Designing a minibinder against Adeh_2184

The target is the probable transcriptional regulatory protein Adeh_2184 from Anaeromyxobacter dehalogenans.

Target sequence: MGRIFETRKATMFARWNKMAKAFTRISKDIAIAVKGGGPNPDNNPALRRVLQNARHLNMPKDKVEAAIKRASGQDQQAYEVVVYEGYAPHGVAVMVETATDNVVRTVANVRMHFKNNGGNMGNTGSVAFQFRRMGVFRLAPEGIDQDALELDLIDHGLEEMGESTGEKGEKVLVIRCAFESFGQLQAALEQRKLNVLSSESEYVAQTPVQLPEEQAREVLELVDALEQDEDVQHVFHNLA

Starting binder: MFRRFKTLRELREYSYRVFMETSREHGISEDEARELFAKFIEIAEKIFGEEALSEESLEQYYEFFLEFMEVLFGQ

Predicted complex (target, then binder):
């Protein structure tokens, strides 16, 4: 039970802390969505997207319901979404989306993460031109005539459709639109009662950067440090 | 056959007893086992919350505990 037990223990807790952080981030997304459109999902498309994501990650229903209730309360702290920009080592562009109740803390910590991991935080707009903000929907591909769906959704904001691989190696159909069409495409998918697994806005890199393994590892150390920060919701970058 | 719990307290008491006995059988000291279980509880509270849970959430919590046991002692 020596070293192997200690390794299994450490790996398990690391995985579970990552899960707990993901649920905390979803809880913040719920709070933001409820503030913007109210607690009733029927009247709040953004909340419907977040609830869909929560379901996909198996977030406990009681925790989801508690988050909605807290966000509806008078004492709930409002979160502000702030996006920071910078460079990782080797010229990799990085976008850091945060949800924070204390912008002074967040900017200081994000700047420190860049500095400590070989990067530099830049000004607003310094790297944003290398990304396109898009709505991204992930669907279960079973039972879908993809050619027919692509043709159908073009009039509803679809720009890209293709298959990708999920966390467990399963096939996933990925559908993208301009961010401005996010709600339009969501409505179209809902009307067709398709099995949408997740719906997120993402900063999609326009020109990915290829790096040798050693250099990529340096970039990923920065990305990991940023992702561990509790104020950070998502990290986007152009490393391939 | 799945075990069902009516309260979070009942689930935690059962889980603690099972974990401590299994830990003893695997030669883990009582102090180390208590620390490990405390870490499990800390993470479980972040995932499920600290208050009364629905029957469905208690089942998910119990499945989480079974996974904890399987990763540490099973296979």
């Amino acid at each position: 039970m020596g070293r192997i037990f200690e390794t299994r223990k450490a790996t398990m807790f690391a995985r579970w802390n990552k899960m707990a952080k993901a649920f905390t981030r979803i809880s913040k997304d719920i709070a933001i969505a409820v503030k913007g459109g109210g607690p009733n999902p029927d009247n709040n498309p953004a909340l419907r997207r977040v609830l869909q994501n929560a379901r996909h990650l198996n977030m406990p229903k009681d925790k989801v319901e508690a988050a909605i209730k807290r966000a509806s309360g008078q004492d709930q702290q409002a979160y502000e979404v702030v996006v920071y920009e910078g460079y990782a080592p080797h010229g990799v562009a990085v976008m850091v989306e945060t949800a924070t109740d204390n912008v002074v803390r967040t900017v200081a910590n994000v700047r420190m993460h860049f500095k400590n991991n070989g990067g530099n935080m830049g000004n607003t707009g310094s790297v944003a031109f290398q990304f396109r903000r898009m709505g991204v929907f992930r669907l279960a591909p079973e039972g879908i005539d993809q050619d027919a769906l692509e043709l159908d959704l073009i009039d509803h904001g679809l720009e890209e459709m293709g298959e990708s691989t999920g966390e467990k190696g399963e096939k996933v159909l990925v559908i993208r639109c301009a961010f401005e069409s996010f709600g339009q495409l969501q409505a179209a998918l809902e009307q067709r009662k398709l099995n949408v697994l997740s719906s997120e806005s993402e900063y999609v890199a326009q020109t990915p950067v290829q790096l040798p393994e050693e250099q990529a590892r340096e970039v990923l150390e920065l990305v990991d440090a940023l992702e561990q920060d509790e104020d950070v919701q998502h990290v986007f970058h152009n490393l391939a | 056959m799945f075990r069902r719990f009516k309260t979070l307290r009942e689930l935690r008491e059962y889980s603690y007893r099972v974990f401590m006995e299994t830990s003893r059988e695997h030669g883990i000291s009582e102090d180390e086992a208590r620390e490990l279980f405390a870490k499990f509880i800390e993470i479980a509270e972040k995932i499920f919350g600290e208050e009364a849970l629905s029957e469905e959430s208690l089942e998910q919590y119990y499945e989480f505990f079974l996974e904890f046991m399987e990763v540490l002692f099973g296979q």

Every structure and binding outcome here is a prediction from a modeled interface, not a measurement.

Problem: In round 1, could Ile43Leu + Val71Ile, in the binder's second and third helices, give it a tighter hold on the target?

Solution: No, the predicted hold is looser, so the starting design remains the incumbent, the best so far. Binder Leu43 rests against target Phe13, Trp16 and Asn17, just as isoleucine did. Binder Ile71 still touches target Met12, but packing replaces the backbone hydrogen bond to target Arg8. Both edits preserve hydrophobic character, so shape may be the issue, though this round cannot say at which position.

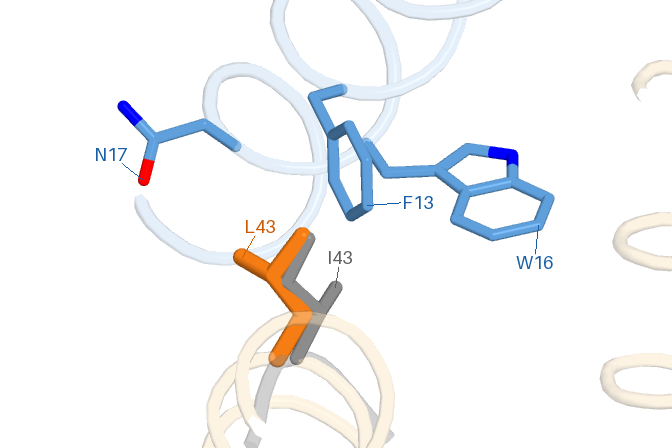
Ile43Leu is shown with the old side chain in gray, the new one in orange, and target Phe13, Trp16 and Asn17 in blue. Here and below, any dashes link polar atoms that lie close in one sampled model; the text follows the consensus of the predictions, so the two can differ.

Problem: In round 2, does Phe68Leu + Leu72Ile, in the binder's third helix, improve complementarity with the target?

Solution: Yes, predicted binding improves, and both edits enter the incumbent. Each position gives up target Met12, while binder Leu68 keeps target Trp16 and binder Ile72 keeps target Phe5 and Lys9. Binder Glu67 now meets Met12 instead, and new hydrogen bonds join binder Leu53 and Gln60 to target Asp62 and Asn58, respectively. Some packing on target Phe5 and Phe13 is lost elsewhere. Trimming and reshaping this hydrophobic face may let the helix settle better, but neither edit can take the credit alone.

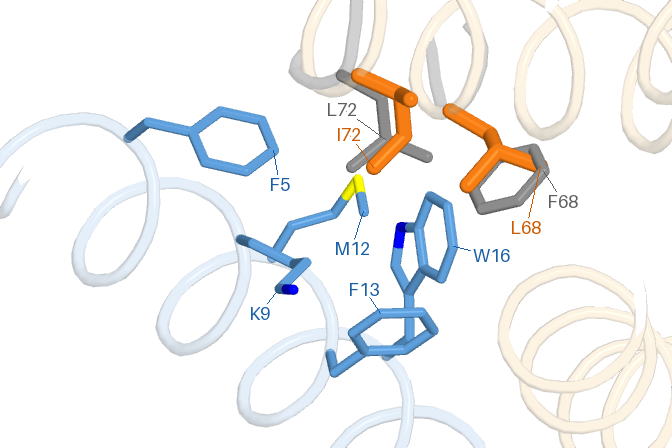
Phe68Leu + Leu72Ile is shown near target Phe5, Lys9, Met12, Phe13 and Trp16, with the old binder laid onto the new pose.

Problem: True or false for round 3: compared with the incumbent, Gln60Tyr in the third helix changes binding very little.

Solution: True, as modeled, and the binder keeps Gln60. Glutamine hydrogen-bonds to the backbone of target Asn58 and touches target Pro60. Tyrosine loses the bond but keeps Pro60, and its ring reaches target Met19 and Phe23. Elsewhere, binder Glu51 gains a salt bridge to target Arg70, while binder Lys46 loses target Ala20 and Lys63. The gains and losses plausibly cancel.

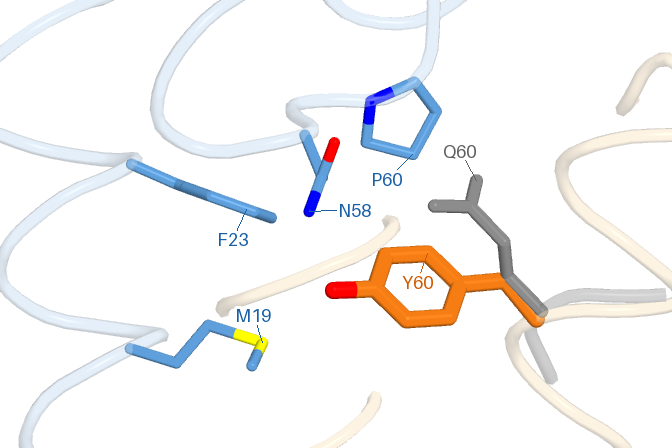
Gln60Tyr is shown with target Met19, Phe23, Asn58 and Pro60.

Problem: In round 4, what is the binding outcome of Lys39Met, in the second helix?

Solution: No meaningful shift is predicted, and the incumbent stands. Both side chains lie against target Phe13. Lysine has a long hydrocarbon stem beneath its charge, and methionine probably offers the aromatic ring a similar surface.

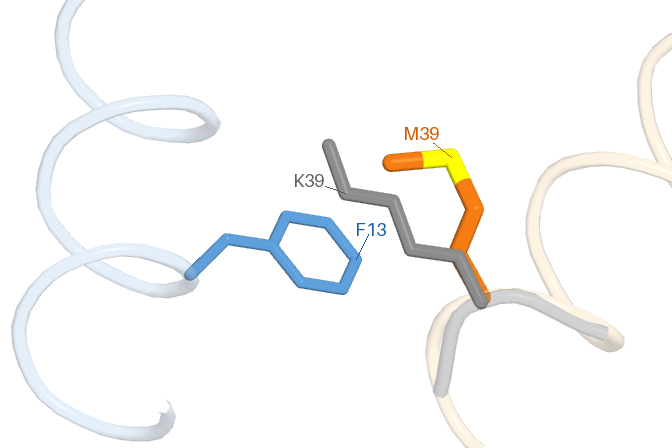
Lys39Met is shown beside target Phe13.

Problem: In round 5, how is the thermodynamic favorability of binding affected by Gly49Asp + Ser57Ile?

Solution: It goes down in the prediction, and the pair is dropped. In the loop before the third helix, binder Gly49 only grazes target Lys63, whereas aspartate forms salt bridges with target Lys63 and Arg70. In the helix itself, binder Ile57 trades serine's hydrogen bond to target Asp62 for packing on target Pro60. Binder Leu53 and Ser54 also lose backbone hydrogen bonds to Asp62, and binder Phe48 leaves Pro60. The disruption around Asp62 may outweigh the new charge pairs, although the edits' effects cannot be separated.

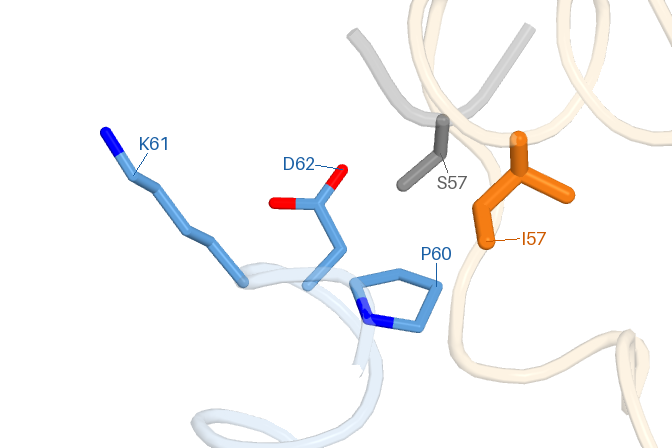
Ser57Ile is shown with target Pro60, Lys61 and Asp62.

Problem: In round 6, does the Ser57His variant hold on to the target more tightly?

Solution: Seemingly not; its predicted grip loosens, and serine stays. Binder His57 presses against target Pro60 and Asp62 but lacks serine's hydrogen bond to the latter. Binder Gln60 also loses its bond to target Asn58, and binder Ile72 parts from target Lys9. The ring may be too bulky for a spot where a short polar group can bond directly.

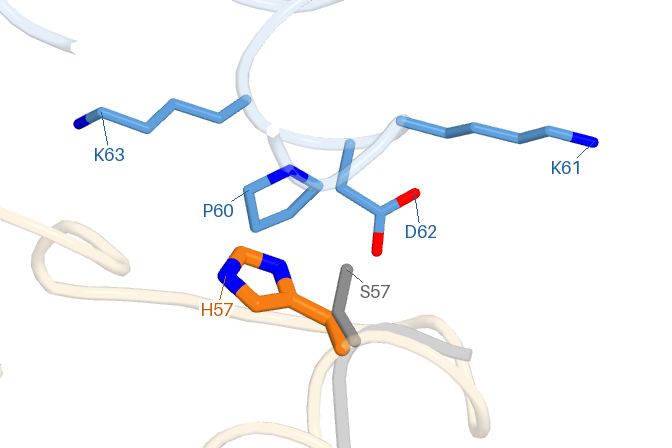
Ser57His is shown with target Pro60, Lys61, Asp62 and Lys63.

Problem: In round 7, could Glu32Trp + Ile47Met, both in the second helix, give the binder a tighter hold?

Solution: No, the modeled hold stays similar, and neither edit is kept. Binder Glu32 hardly reaches target Met1, while tryptophan settles against target Phe5. Binder Met47 covers target Met19, Ala20 and Phe23, as isoleucine does. Backbone hydrogen bonds to target Asp62 and Lys63 disappear elsewhere, perhaps offsetting the added aromatic contact.

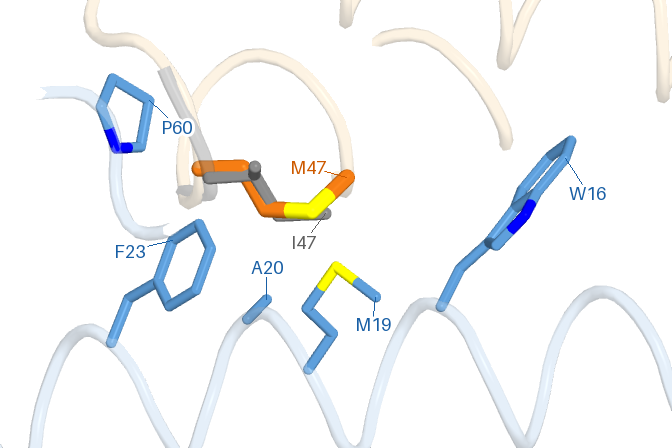
Ile47Met is shown with target Trp16, Met19, Ala20, Phe23 and Pro60.

Problem: In round 8, does Ile72Phe, near the end of the third helix, improve complementarity at the interface?

Solution: No, predicted binding worsens, so the incumbent keeps Ile72. Isoleucine touches target Phe5 and Lys9, but phenylalanine retains only Lys9. Next door, binder Val71 loses its packing on target Arg8 and Lys9, and binder Gln60 loses its bond to target Asn58. A large, rigid ring may push this end of the helix out of place.

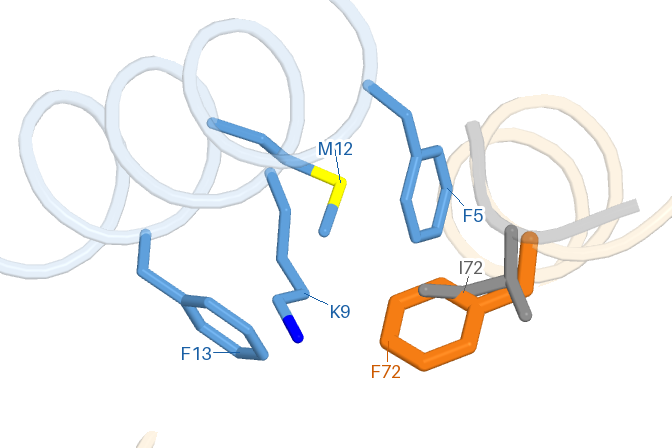
Ile72Phe is shown with target Phe5, Lys9, Met12 and Phe13.

Problem: True or false for round 9: compared with the incumbent, Ser54Asn in the loop before the third helix changes binding very little.

Solution: Probably false; predicted binding appears to deteriorate, and the edit is set aside. Binder Ser54 holds target Asp62 through both backbone and side-chain hydrogen bonding, and asparagine preserves only the backbone part. Binder Leu53 also loses its bond to Asp62. Asparagine is still polar, but its extra length may put the donor in an unsuitable position.

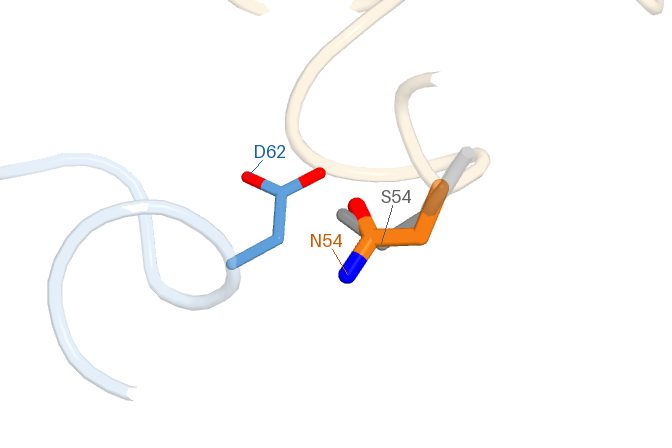
Ser54Asn is shown beside target Asp62.

Problem: In round 10, what is the binding outcome of Glu51Gln, in the same loop?

Solution: There is no meaningful shift in computed binding, and the incumbent stays. Binder Glu51 merely brushes target Asp62, and glutamine makes similarly faint contact with target Ala66. Several contacts shift elsewhere, but a side chain so loosely engaged seems able to lose its charge at little cost.

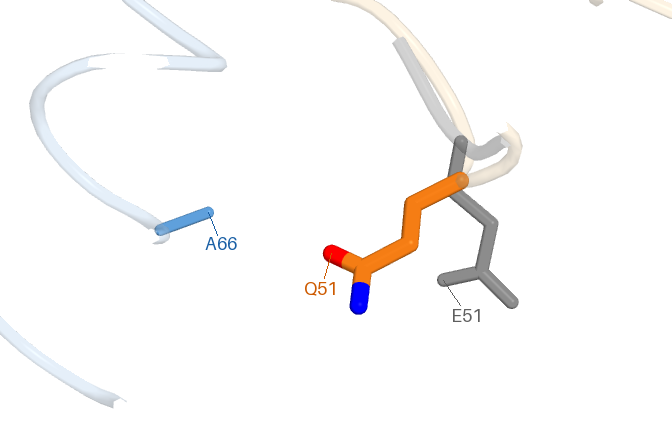
Glu51Gln is shown with target Ala66.

Problem: In round 11, how is the thermodynamic favorability of binding affected by Ser57Asp, early in the third helix?

Solution: It is predicted to go up slightly, and Asp57 joins the incumbent. Where serine bonded to target Asp62, aspartate hydrogen-bonds to the backbone of target Lys61 and Asp62 and nestles against target Pro60 and Asp62. A short carboxylate is a good acceptor for backbone NH groups, which may explain why it fares better than histidine or the isoleucine-containing pair. The nearby negative charge of Asp62, and the loss of binder Leu53's bond to that residue, may limit the gain.

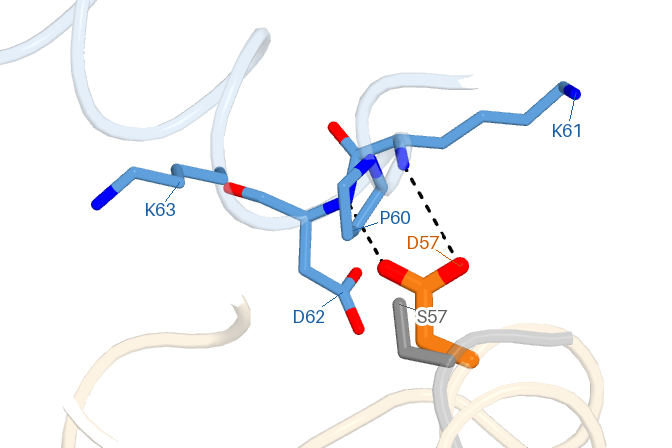
Ser57Asp is shown with target Pro60, Lys61, Asp62 and Lys63.

Problem: In round 12, does the Arg9Lys + Val18Asp variant, edited in the binder's first helix, hold on more tightly?

Solution: Seemingly not; its modeled grip stays similar, and both edits are left behind. Neither position makes lasting contact with the target, before or after. Elsewhere, binder Gln75 picks up target Phe5 and Arg8 while binder Ser54 loses a bond to target Asp62, among other shifts that have little net effect.

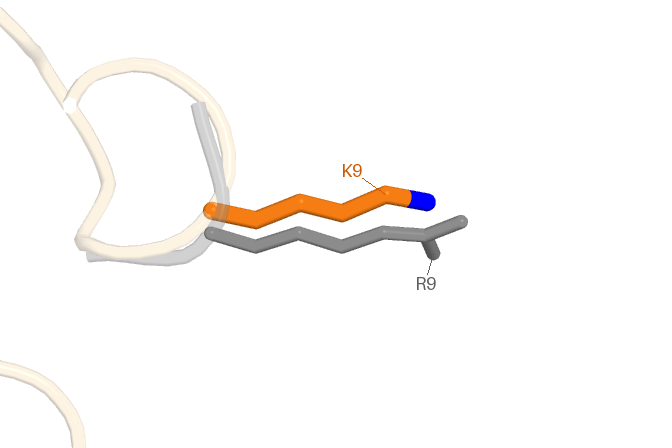
Arg9Lys is shown on the binder, with no target residue near enough to draw.

Problem: In round 13, could Gln60Met, in the third helix, give the binder a tighter hold on the target?

Solution: No, the predicted hold stays similar, and glutamine remains. Methionine cannot keep the hydrogen bond to the backbone of target Asn58 and leans on target Pro60 instead. Binder Glu32 gains a salt bridge to target Lys9, while binder Glu67 loses a hydrogen bond to target Trp16. As with tyrosine, nonpolar contact here seems roughly an even trade for the polar bond.

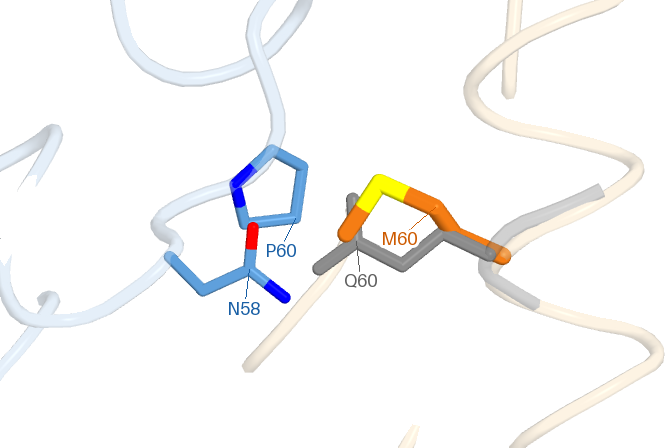
Gln60Met is shown with target Asn58 and Pro60.

Problem: In round 14, does Val71Gln, late in the third helix, improve complementarity with the target?

Solution: No, computed binding worsens, and the incumbent keeps Val71. Valine sits against target Arg8 and Met12. Glutamine retains Met12 but swaps the Arg8 packing for a backbone hydrogen bond, and neighboring binder Ile72 loses target Lys9. A compact nonpolar side chain probably suits the methionine and the arginine's stem better than a long polar one.

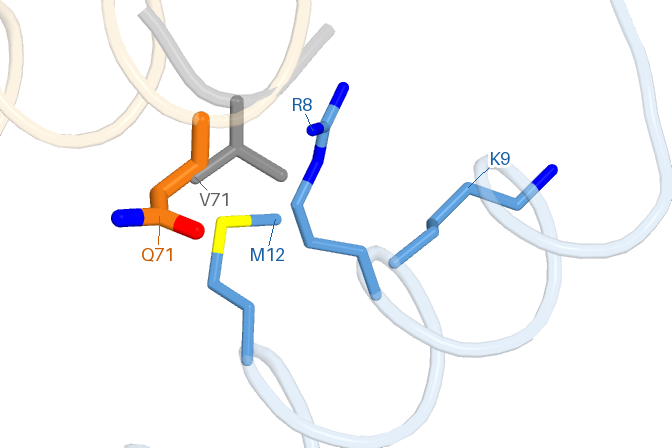
Val71Gln is shown with target Arg8, Lys9 and Met12.

Problem: True or false for round 15: compared with the incumbent, Ile72Gln changes binding to the target very little.

Solution: True, according to the prediction, so isoleucine stays. Binder Gln72 still touches target Phe5 and replaces packing on target Lys9 with a hydrogen bond. Lysine offers both a hydrocarbon stem and a polar tip, so either chemistry can engage it. Together with the phenylalanine result, this suggests that shape matters more than polarity at binder position 72.

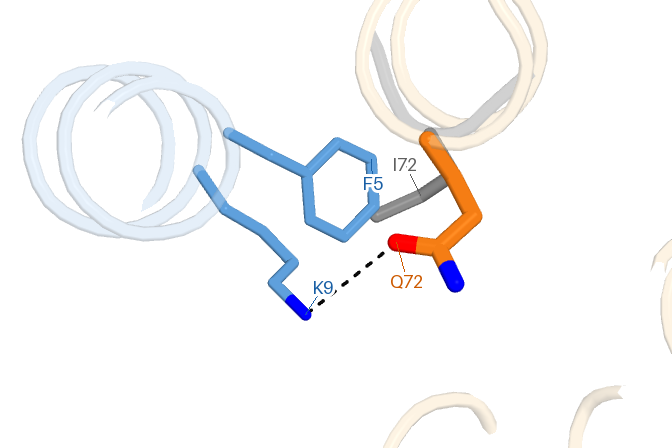
Ile72Gln is shown with target Phe5 and Lys9.

Problem: In round 16, what is the binding outcome of Lys39Arg, in the second helix?

Solution: A slight improvement is predicted, and Arg39 is carried forward. Arginine lies against target Phe13 as lysine did, and nothing changes elsewhere, so the contacts do not explain the gain. One possibility is that its flat, charged guanidinium group suits the aromatic ring better than either lysine or methionine does.

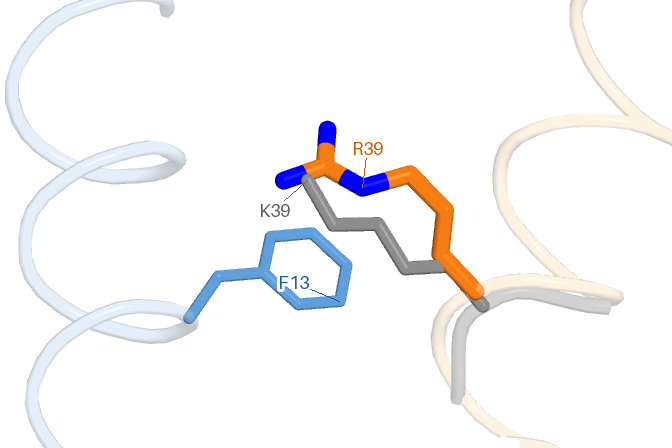
Lys39Arg is shown beside target Phe13.

Problem: In round 17, how is the thermodynamic favorability of binding affected by Ile43Leu on its own?

Solution: It is essentially unaffected in the model, and the incumbent stands. Binder Leu43 keeps target Phe13 and Trp16 and adds target Asn17, while binder Leu36 loses target Lys9. This aromatic patch seems to accept either isomer. That points toward Val71Ile as the liability in round 1, although the binder has changed since then.

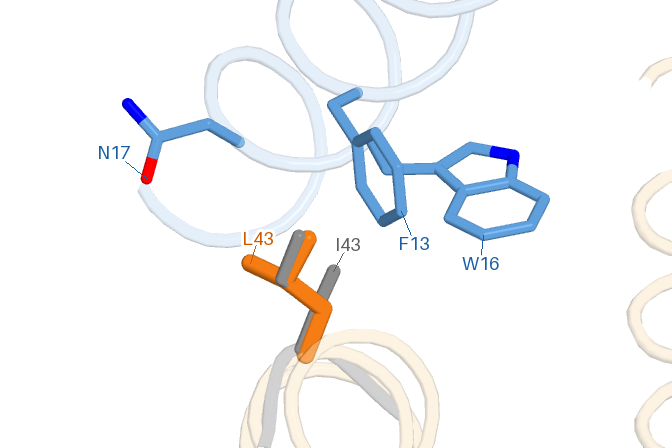
Ile43Leu is shown with target Phe13, Trp16 and Asn17.

Problem: In round 18, does the Leu53Asn variant, edited in the loop before the third helix, hold on more tightly?

Solution: Seemingly not; its predicted grip stays similar, and leucine is retained. Binder Leu53 scarcely meets target Asp62, whereas asparagine makes a backbone hydrogen bond to it. However, binder Ser54 loses its side-chain bond to the same residue, so the loop may simply be exchanging one attachment for another.

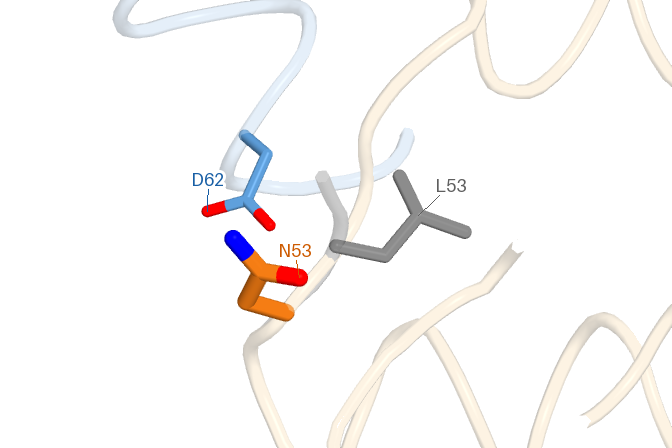
Leu53Asn is shown beside target Asp62.

The best design overall is the incumbent from round 16, carrying Lys39Arg + Ser57Asp + Phe68Leu + Leu72Ile. Its predicted binding is far better than that of the starting design, and its interface is modeled with moderate confidence.

Final binder: MFRRFKTLRELREYSYRVFMETSREHGISEDEARELFARFIEIAEKIFGEEALSEEDLEQYYEFFLELMEVIFGQ

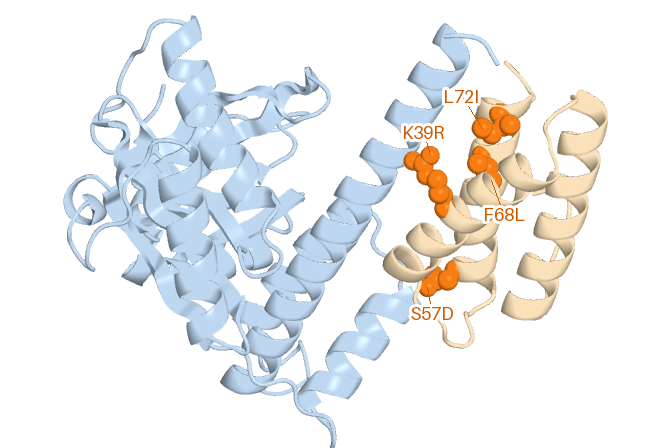
The whole final complex is shown with the target in pale blue, the binder in pale orange, and side chains that differ from the start as orange spheres.

The predictions favor a binder that covers the target's hydrophobic helical face with side chains of fitting size. Binder Phe40, Ile43 and Phe64 gather around target Trp16, binder Ile47 covers target Ala20 and Phe23, and binder Glu67 touches target Met12 and Trp16 while forming a salt bridge with target Arg15. Of these, positions 40, 64 and 67 are never edited, so their importance rests on modeled contacts alone. Position 43 accepts isoleucine or leucine, and position 39 slightly prefers arginine beside target Phe13. Along the binder's third helix, the favored combination is Leu68 with Ile72, plus a compact valine at 71 against target Arg8 and Met12.

At the target's stretch from Pro60 to Lys63, the predictions favor short polar side chains: serine at binder position 54 to bond with target Asp62 and, by a small margin, aspartate at 57 to engage the target backbone. Binder position 60 is more permissive, taking glutamine, tyrosine or methionine about equally, and position 72 tolerates glutamine.

The binder choices to avoid, as modeled, are histidine at 57, glutamine at 71, phenylalanine at 72 and probably asparagine at 54. Isoleucine at 57 or 71 is also suspect, though each appears only alongside another edit. Added bulk or new salt bridges are no guarantee of better predicted binding, especially when they come at the expense of hydrogen bonds around target Asp62.